# Teaching a Nanobody to Hold a DUF6174 Protein, One Swap at a Time

The binder covered a mixed surface on its target, the DUF6174 domain-containing protein from Cellvibrionaceae: an acidic, partly greasy helix, a strand patch rich in aromatic residues, and loops at the edge. The binder was a nanobody, a single antibody domain that makes contact mainly through three loops, CDR1 to CDR3.

Target sequence: MKWIIYILLIFPLFTYADDLESNWKSWQSKDITTYKYNLITGAGPFGYSRYKVKVVDGVCKAKTKYIFRRTPWFWKKTSCENIMFADLYMAIRQQIEAGVHSMDITYDQKYNFVSSFSVVPDTKEEDTDWYFKVTDFKNE

Starting binder sequence: EVQLQASGGGLVQAGGSLRLSCAASRSNVRYYTIGWYRQAPGKQRELVASIFPFGGTNYPDSVKGRFAISRDNAENTVYLQMNSLKPEDTAVYYCNTPARARSGFWGQGTQVTVSS

Predicted starting complex, target first:
Amino acid sequence: MKWIIYILLIFPLFTYADDLESNWKSWQSKDITTYKYNLITGAGPFGYSRYKVKVVDGVCKAKTKYIFRRTPWFWKKTSCENIMFADLYMAIRQQIEAGVHSMDITYDQKYNFVSSFSVVPDTKEEDTDWYFKVTDFKNE
Amino acid sequence: EVQLQASGGGLVQAGGSLRLSCAASRSNVRYYTIGWYRQAPGKQRELVASIFPFGGTNYPDSVKGRFAISRDNAENTVYLQMNSLKPEDTAVYYCNTPARARSGFWGQGTQVTVSS
């Protein structure tokens, strides 16, 4: 009985950390340097941001727009800081190392990058949750 | 593990302004949700500003429009700009991550005192 309880308590955390590292190594090993994707990010009860990201020979360009109620619908250029796959991986790794309350991670089955992530860092702080989703990835 | 040091508190007249700093070390502040919290004597600690890894921010109604949180990744520091200060804003201010807060790690805060 005791070791069964220990297995259930630690299984989700080991699974997330091992899966994250395995999938990250798999993505890196594909050595893909020209690709594009869409990214959606959101936090708490607020609106969300959409990004169109294009990487050519490792050089990133991006544009974004913020969606909240009657926000203007213009795309504008933005820095690639914090929105590249390496940044997304590092942000998830930090949540795992910090021991957050819960998270959910999904990986692209062909390319192994993280395709969605959501986190509940602390159930006592309702406005601390955040997420991202990667869509429309194209290796071209 | 990230370490956080709050500073910049002091005594200020009502209607005045003050900027608090939360210096981060041992990790990049850009990968964390950072919150500013305050605690007045005899009250529960409350969140008064948060900033997320993608730059989104949140404020309770009691400080909305008066407080602004920002992050400077080059300085590895999060700031709280407090304007139009009221005596009710008098408290010890802390910066933290939600995970550290859940674990009971608060560190030293910085005292803000707003005189009438």
């Amino acid at each position: 009985m005791k070791w069964i309880i220990y297995i259930l308590l630690i299984f989700p955390l080991f699974t997330y950390a091992d899966d994250l590292e395995s999938n990250w190594k798999s993505w890196q090993s594909k050595d893909i340097t020209t690709y594009k994707y869409n990214l959606i990010t959101g936090a708490g009860p607020f609106g969300y941001s959409r990004y169109k990201v294009k990487v050519v020979d490792g050089v990133c360009k991006a544009k974004t727009k913020y969606i909240f109620r009657r926000t203007p619908w213009f795309w504008k250029k933005t820095s690639c800081e914090n929105i590249m796959f390496a940044d997304l991986y590092m942000a998830i790794r930090q949540q795992i190392e910090a021991g957050v309350h819960s998270m959910d991670i999904t990986y692209d089955q062909k390319y192994n990058f993280v395709s969605s992530f959501s986190v509940v860092p602390d159930t006592k702080e309702e406005d601390t949750d955040w997420y991202f989703k990667v869509t429309d990835f194209k290796n071209e | 593990e990230v370490q956080l040091q709050a500073s910049g508190g002091g005594l200020v007249q009502a209607g005045g302004s003050l900027r608090l700093s939360c210096a981060a070390s041992r990790s990049n502040v850009r990968y964390y949700t950072i919150g500013w919290y305050r605690q007045a004597p005899g009250k529960q600690r409350e969140l008064v500003a948060s900033i997320f890894p993608f730059g989104g921010t949140n404020y309770p109604d009691s400080v909305k429009g008066r407080f602004a949180i920002s992050r400077d990744n080059a300085e590895n520091t999060v700031y709280l700009q407090m304007n139009s200060l009221k005596p009710e804003d008098t408290a010890v201010y802390y910066c933290n991550t939600p995970a550290r807060a859940r674990s009971g790690f608060w560190g030293q805060g910085t005292q803000v005192t707003v005189s009438s």

Residues are numbered sequentially along each chain. Every structure and every outcome here was computed; no affinity was measured in a laboratory, so each verdict is a prediction.

In the starting model, CDR1 lay along the target helix that carries Asp87, Met90, Ala91 and Gln94. CDR2 covered Thr41, Leu88, Trp130 and Phe132, and CDR3 reached Ala98, Pro121 and Asp122. Each trial changed the best design so far, and a change was carried forward only if it was predicted to improve on that design.

## Trial 1: Tyr31 to Asp, Phe52 to Tyr, Pro98 to Leu

This trial made three swaps, one in each CDR. Tyr31 had packed against the target's Met90, Ala91 and Gln94, Phe52 against Ala43 and Trp130, and Pro98 against Pro121 and Thr128. Together the swaps were predicted to compromise affinity for the target, so the starting design stayed in place. The model gave no trustworthy placement for the new side chains. One plausible factor is that Asp31 put a negative charge near the target's Asp87, but the trial cannot separate the three swaps.

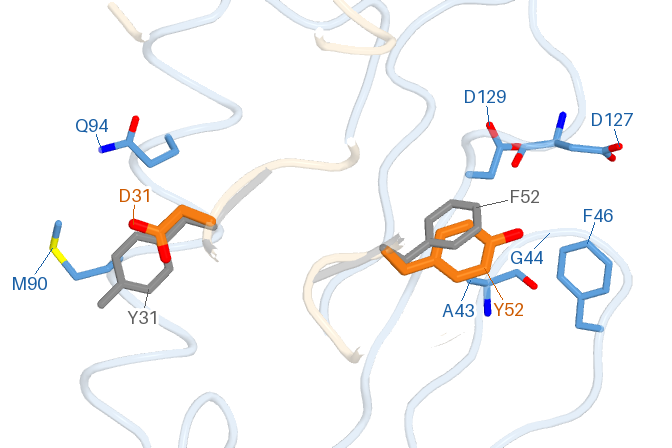
Asp31 and Tyr52 (orange) over the old side chains (gray), laid onto the earlier design's pose, with target residues (blue) including Ala43, Met90 and Gln94. These views use one predicted model apiece and draw its polar contacts as dashes; the text follows the consensus of the predictions, so the two can differ.

## Trial 2: Gly56 to Asn

Gly56, in CDR2, had no lasting contact with the target. Relative to the best design so far, the swap was predicted to be strongly beneficial for binding, and it was carried forward. Asn56 itself made only light contact with the target's Thr41 and Ser49. Elsewhere, the binder's Tyr37 gained a hydrogen bond to Glu125, and Asn73 now packed against Glu81. A polar side chain suits this polar spot, but such light contacts do not fully explain so large a gain.

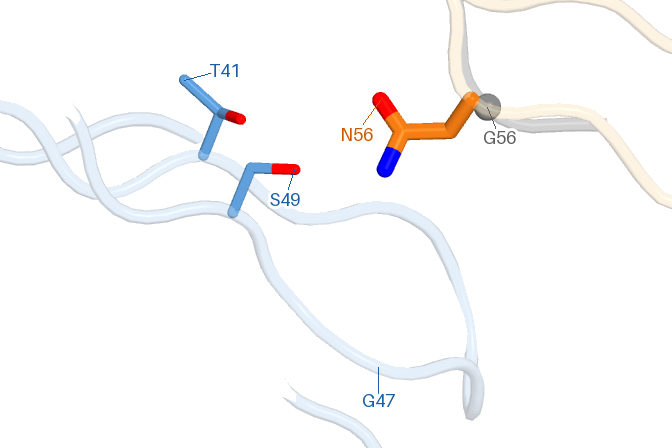
Gly56 to Asn, with the target's Thr41, Gly47 and Ser49.

## Trial 3: Tyr32 to Val

Tyr32, in CDR1, hydrogen-bonded to the target's Gln94 and packed against it. Compared with the best design so far, the Val32 version was predicted to be about equivalent, and the swap was not kept. Val32 only grazed Gln94. However, the binder's Tyr31 gained a hydrogen bond to Asp87 and Arg30 packed against Glu81, which may have made up for the loss.

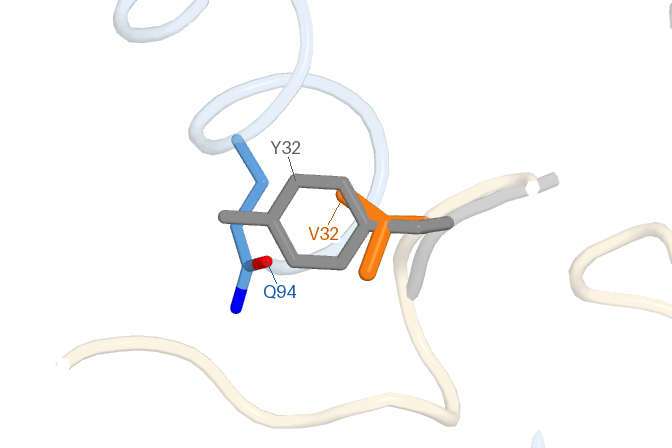
Tyr32 to Val beside the target's Gln94.

## Trial 4: Phe54 to Tyr

Phe54, in CDR2, sat among the target's Thr41, Leu88, Trp130 and Phe132. According to the prediction, the swap made the binder much worse at holding the target, and it was dropped. No reliable position emerged for Tyr54. Because tyrosine keeps the aromatic ring, the likely culprit is its added hydroxyl, a polar group in a largely greasy setting.

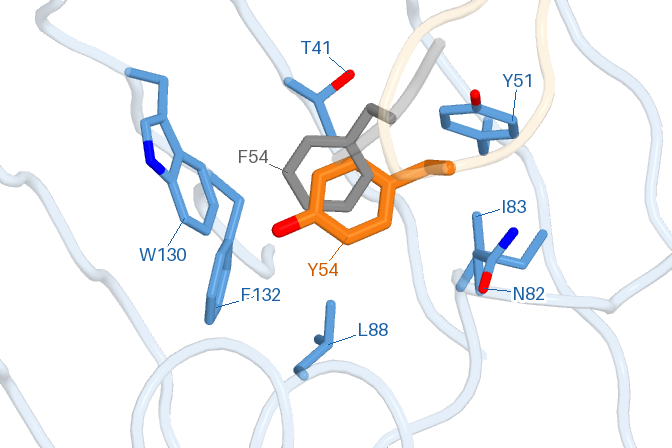
Phe54 to Tyr, with target residues including Leu88, Trp130 and Phe132.

## Trial 5: Arg30 to Leu

Arg30, in CDR1, formed salt bridges with the target's Glu81 and Asp87 and a hydrogen bond to Asn82. Given Leu30, predicted binding dropped, and Arg30 was retained. The binder settled into a different pose, with Leu30 against Gln94 and Gln95. The likely reason is charge: leucine cannot pair with the acidic residues that arginine had engaged.

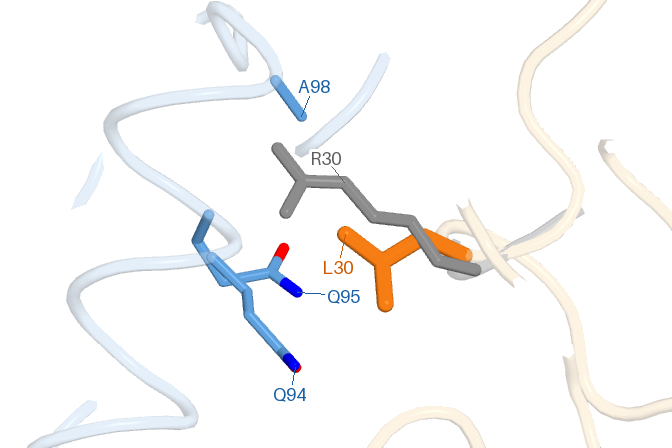
Arg30 to Leu, with the old binder laid onto the new pose, near the target's Gln94, Gln95 and Ala98.

## Trial 6: Pro98 to Leu

This trial tested one of the first trial's swaps alone. Pro98, in CDR3, packed against the target's Pro121 and Thr128. The Leu98 variant was expected to bind less tightly than the best design so far, and proline stayed. Leu98 kept Thr128 but lost Pro121, and Tyr37 lost its contacts with Glu125. The larger, more flexible leucine probably fitted this spot less well.

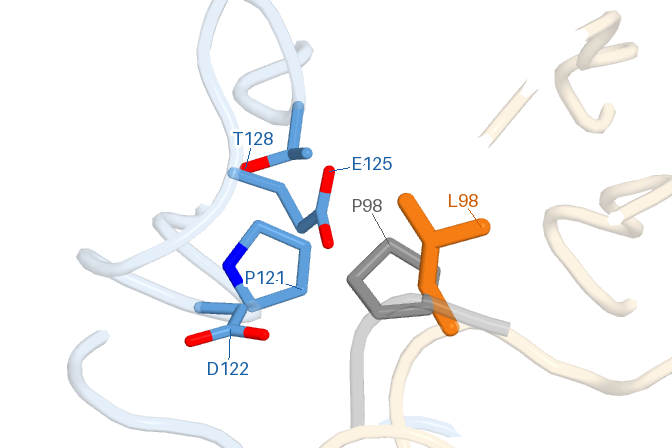
Pro98 to Leu, with the target's Pro121, Asp122, Glu125 and Thr128.

## Trial 7: Phe54 to Met

Phe54 still filled the patch formed by the target's Thr41, Leu88, Trp130 and Phe132. The swap to methionine was predicted to compromise affinity, and it was not adopted. Met54 kept all of those neighbors except Phe132. The pose shifted, and Arg30 lost its links to Glu81 and Asn82. Methionine is greasy but lacks a ring, so it probably matched the aromatic patch less well.

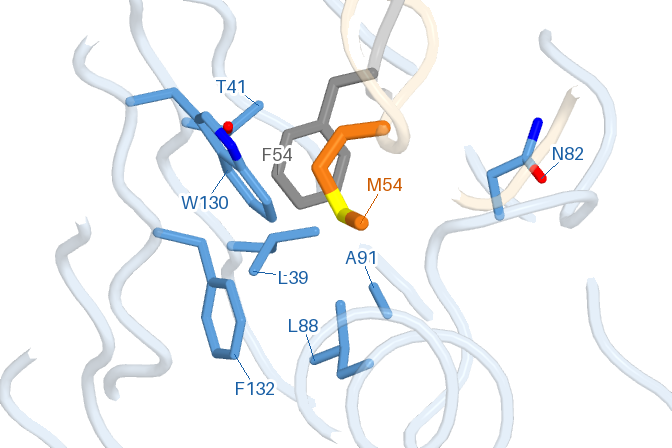
Phe54 to Met, with target residues including Thr41, Leu88, Trp130 and Phe132.

## Trial 8: Tyr31 to Arg

Tyr31 packed against the target's Asp87, Met90, Ala91 and Gln94, while its backbone hydrogen-bonded to Gln95. Relative to the best design so far, the swap was predicted to be strongly detrimental, and Tyr31 stayed. No dependable placement was found for Arg31. An arginine might have been drawn to Asp87, but it could not replace the aromatic packing on Met90 and Ala91, which may have mattered more.

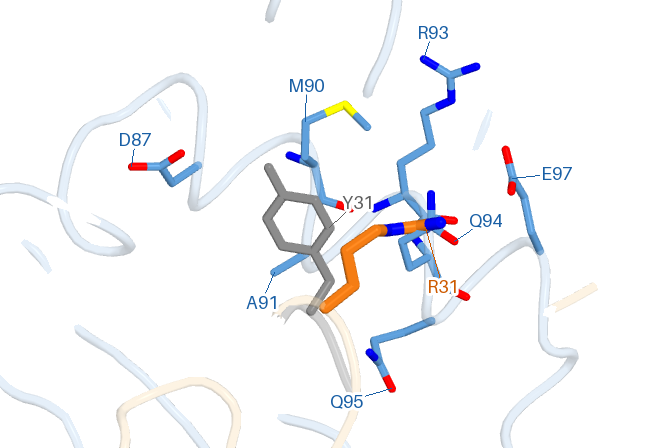
Tyr31 to Arg, laid onto the earlier design's pose, with target residues including Asp87, Met90, Ala91 and Gln94.

## Trial 9: Phe52 to Asn

Phe52, in CDR2, packed against the target's Ala43, Thr128 and Trp130. Compared with the best design so far, the Asn52 version was predicted to be better, and it became the new reference. Asn52 touched only Trp130, and Tyr37 lost its contacts with Glu125. In exchange, the binder's Thr33 reached Thr128 and hydrogen-bonded to Trp130, while Tyr31 hydrogen-bonded to Asp87. The smaller side chain may have made room for Thr33.

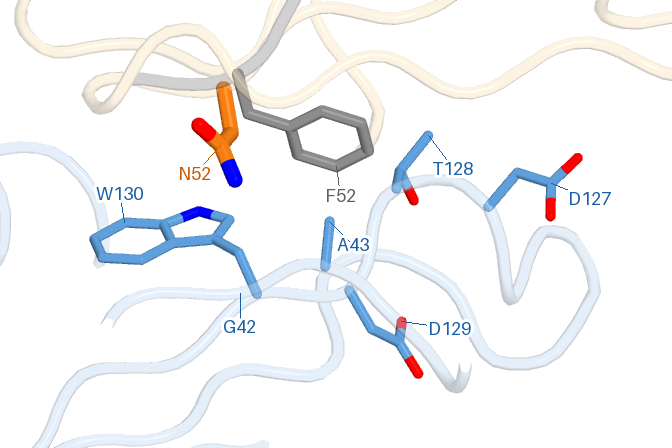
Phe52 to Asn, with target residues including Ala43, Thr128 and Trp130.

## Trial 10: Ala99 to Phe

Ala99, in CDR3, lay against the target's Ala98 and Val100. According to the prediction, the swap made the binder much worse at holding the target, and alanine was kept. Phe99 packed on Ala98 and Gly99, while the binder's Arg102 lost its packing on His101 and Asp122. The likely problem is size: a bulky ring displaced its neighbors.

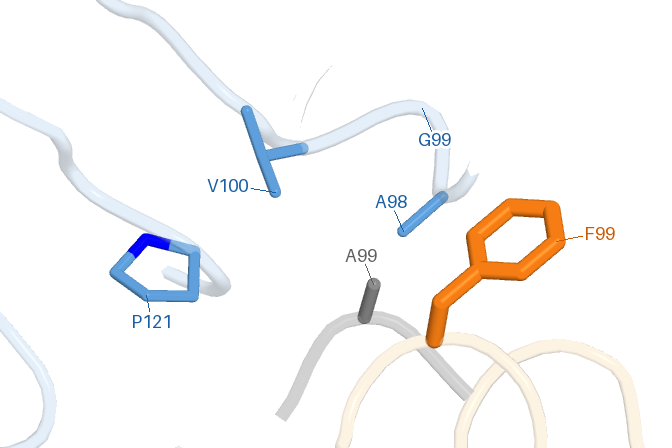
Ala99 to Phe, with the target's Ala98, Gly99, Val100 and Pro121.

## Trial 11: Ala99 to Ser, Ala101 to Ser, Arg102 to Ser

All three swaps were in CDR3. Ala99 touched the target's Ala98 and Val100, and Ala101 had no steady contact. Arg102 hydrogen-bonded to the backbone of Gly99 and Pro121 and packed on His101 and Asp122. With the three swaps, predicted binding dropped, and none was kept. Ser99 kept its neighbors and gained a hydrogen bond to Ala98's backbone, but Ser102 retained only Asp122. The short serine's lost reach at 102 is a plausible cause, though the swaps were not tested apart.

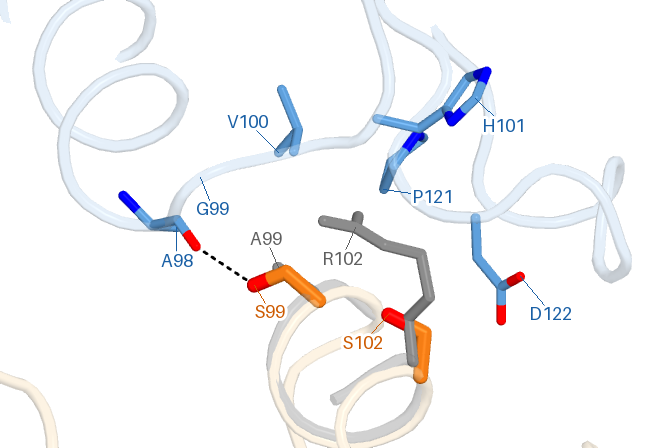
Ala99 to Ser and Arg102 to Ser, with target residues including Ala98, Gly99, Pro121 and Asp122.

## Trial 12: Tyr32 to Thr, Phe54 to Leu, Asn56 to Ser

Tyr32 bonded to and packed on the target's Gln94, Phe54 filled the Leu88, Trp130 and Phe132 patch, and Asn56 packed on Ala43. The triple variant was expected to bind far less tightly than the best design so far, and it was set aside. Thr32 hardly met Gln94, yet Leu54 kept its old neighbors and added Leu39, and Ser56 packed on Thr41 and Gly42. Arg30 lost its salt bridge with Glu81. These contacts do not explain so large a loss, nor show which swap caused it.

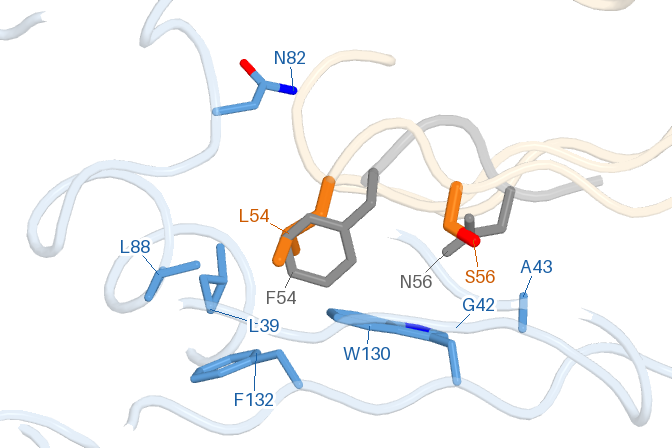
Phe54 to Leu and Asn56 to Ser, with target residues including Leu39, Gly42, Leu88 and Trp130.

## Trial 13: Tyr32 to Leu, Asn52 to Glu, Phe54 to Gln

Tyr32 again met the target's Gln94, Asn52 packed on Trp130, and Phe54 filled the greasy patch. Together these swaps were predicted to compromise affinity severely, and the best design so far was unchanged. None of the new side chains had a trustworthy position. Polar Gln54 was probably a poor match for the greasy patch, but the shares of blame remain unknown.

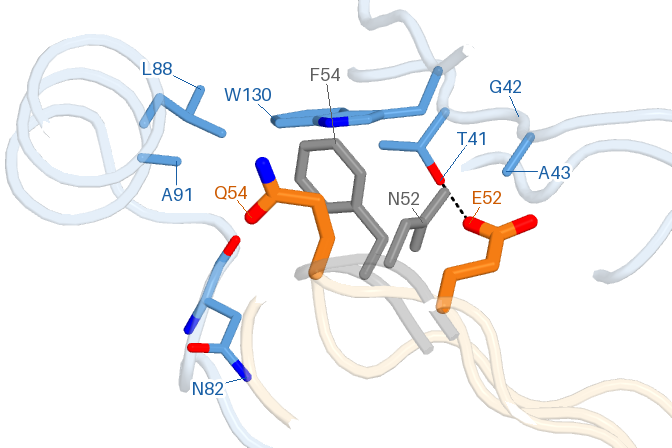
Asn52 to Glu and Phe54 to Gln, with target residues including Thr41, Leu88, Ala91 and Trp130.

## Trial 14: Asn28 to Ser, Tyr32 to Phe, Thr33 to Ser

These swaps all fell in CDR1. Asn28 had no steady contact, Tyr32 bonded to and packed on the target's Gln94, and Thr33 packed on Thr128 and hydrogen-bonded to Trp130. Relative to the best design so far, the trio was predicted to be beneficial, and all three were carried forward. Phe32 kept its packing on Gln94 without the hydrogen bond, and Ser33 kept its bond to Trp130. The binder's Leu47 gained contacts with Asp127 and Thr128, which may have helped. No single swap can take the credit.

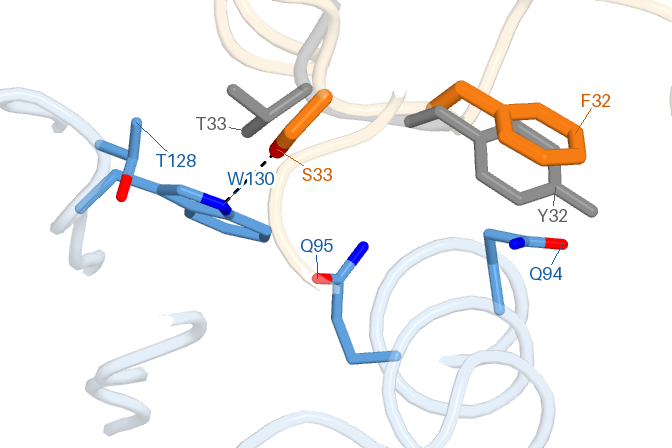
Tyr32 to Phe and Thr33 to Ser, with the target's Gln94, Gln95, Thr128 and Trp130.

## Trial 15: Pro98 to Tyr

Pro98 still rested against the target's Pro121 and Thr128. Compared with the best design so far, the Tyr98 version was predicted to be much worse, and proline remained. Tyr98 touched the same two residues, but Leu47 lost Asp127 and Thr128, and Tyr31 lost Asn82. The bulkier side chain may have disturbed the surrounding fit.

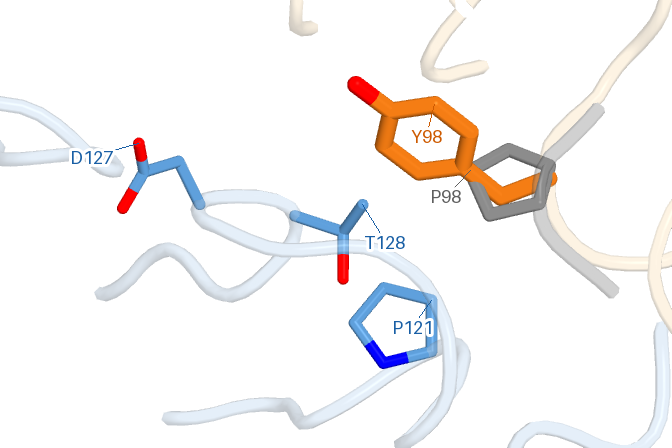
Pro98 to Tyr, with the target's Pro121, Asp127 and Thr128.

## Trial 16: Arg102 to Tyr

Arg102 hydrogen-bonded to the backbone of the target's Gly99 and Pro121 and packed on His101 and Asp122. According to the prediction, the swap made the binder no better or worse at holding the target, and arginine was kept. Tyr102 packed on the same two residues and hydrogen-bonded to Thr123. Another large side chain able to hydrogen-bond could apparently do the job.

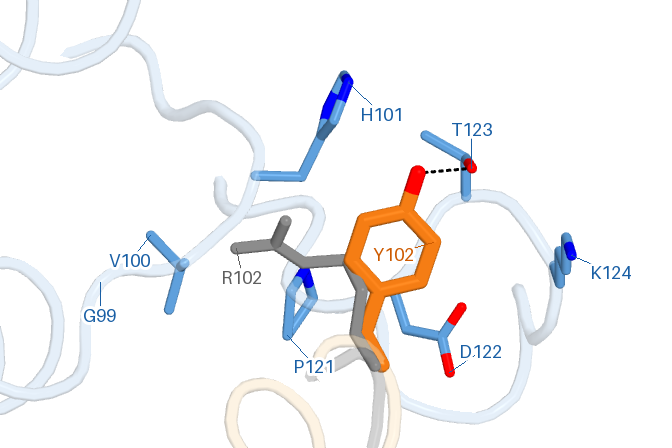
Arg102 to Tyr, with target residues including His101, Pro121, Asp122 and Thr123.

## The Final Design

The best design overall was the one from trial 14, carrying Ser28, Phe32, Ser33, Asn52 and Asn56. It was predicted to bind far better than the starting design. In its model, Asn56 hydrogen-bonded to the target's Thr41 and Ser49 and to the backbone of Gly42.

Final binder sequence: EVQLQASGGGLVQAGGSLRLSCAASRSSVRYFSIGWYRQAPGKQRELVASINPFGNTNYPDSVKGRFAISRDNAENTVYLQMNSLKPEDTAVYYCNTPARARSGFWGQGTQVTVSS

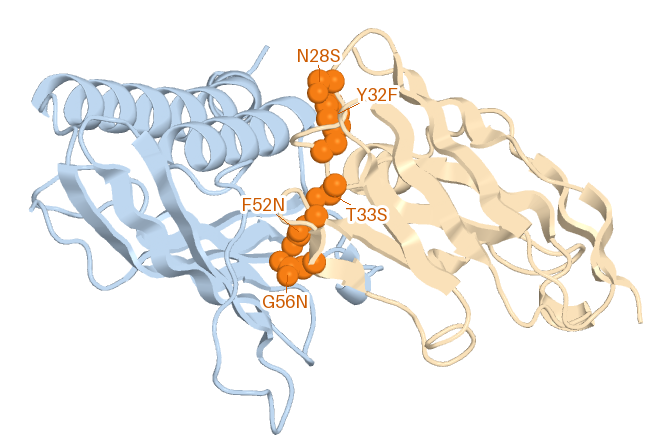
The whole final complex, with the target in pale blue, the binder in pale orange and the side chains that differ from the start as orange spheres.

## What This Target Wants from a Binder

The predictions favor phenylalanine at 54, set among Leu88, Trp130 and Phe132. Tyrosine and methionine each did worse alone, and leucine and glutamine appeared only in losing combinations. Beside the acidic Glu81 and Asp87, they favor a positive charge at 30, and at 31 the aromatic tyrosine over arginine.

Elsewhere in CDR2, they favor asparagine over phenylalanine at 52 and over glycine at 56. In CDR3, they favor compact proline at 98, where both larger replacements lost, and a small residue at 99, where phenylalanine fared badly. Position 102 seems to want a long or large side chain that can hydrogen-bond: arginine and tyrosine were about equal, while serine lost only in company with other swaps.

Position 32 looks more forgiving. Valine matched tyrosine, and phenylalanine was part of a winning trio. The things to avoid, as far as these predictions go, are polar groups in the greasy patch, bulk at 98 and 99, and loss of the positive charge at 30.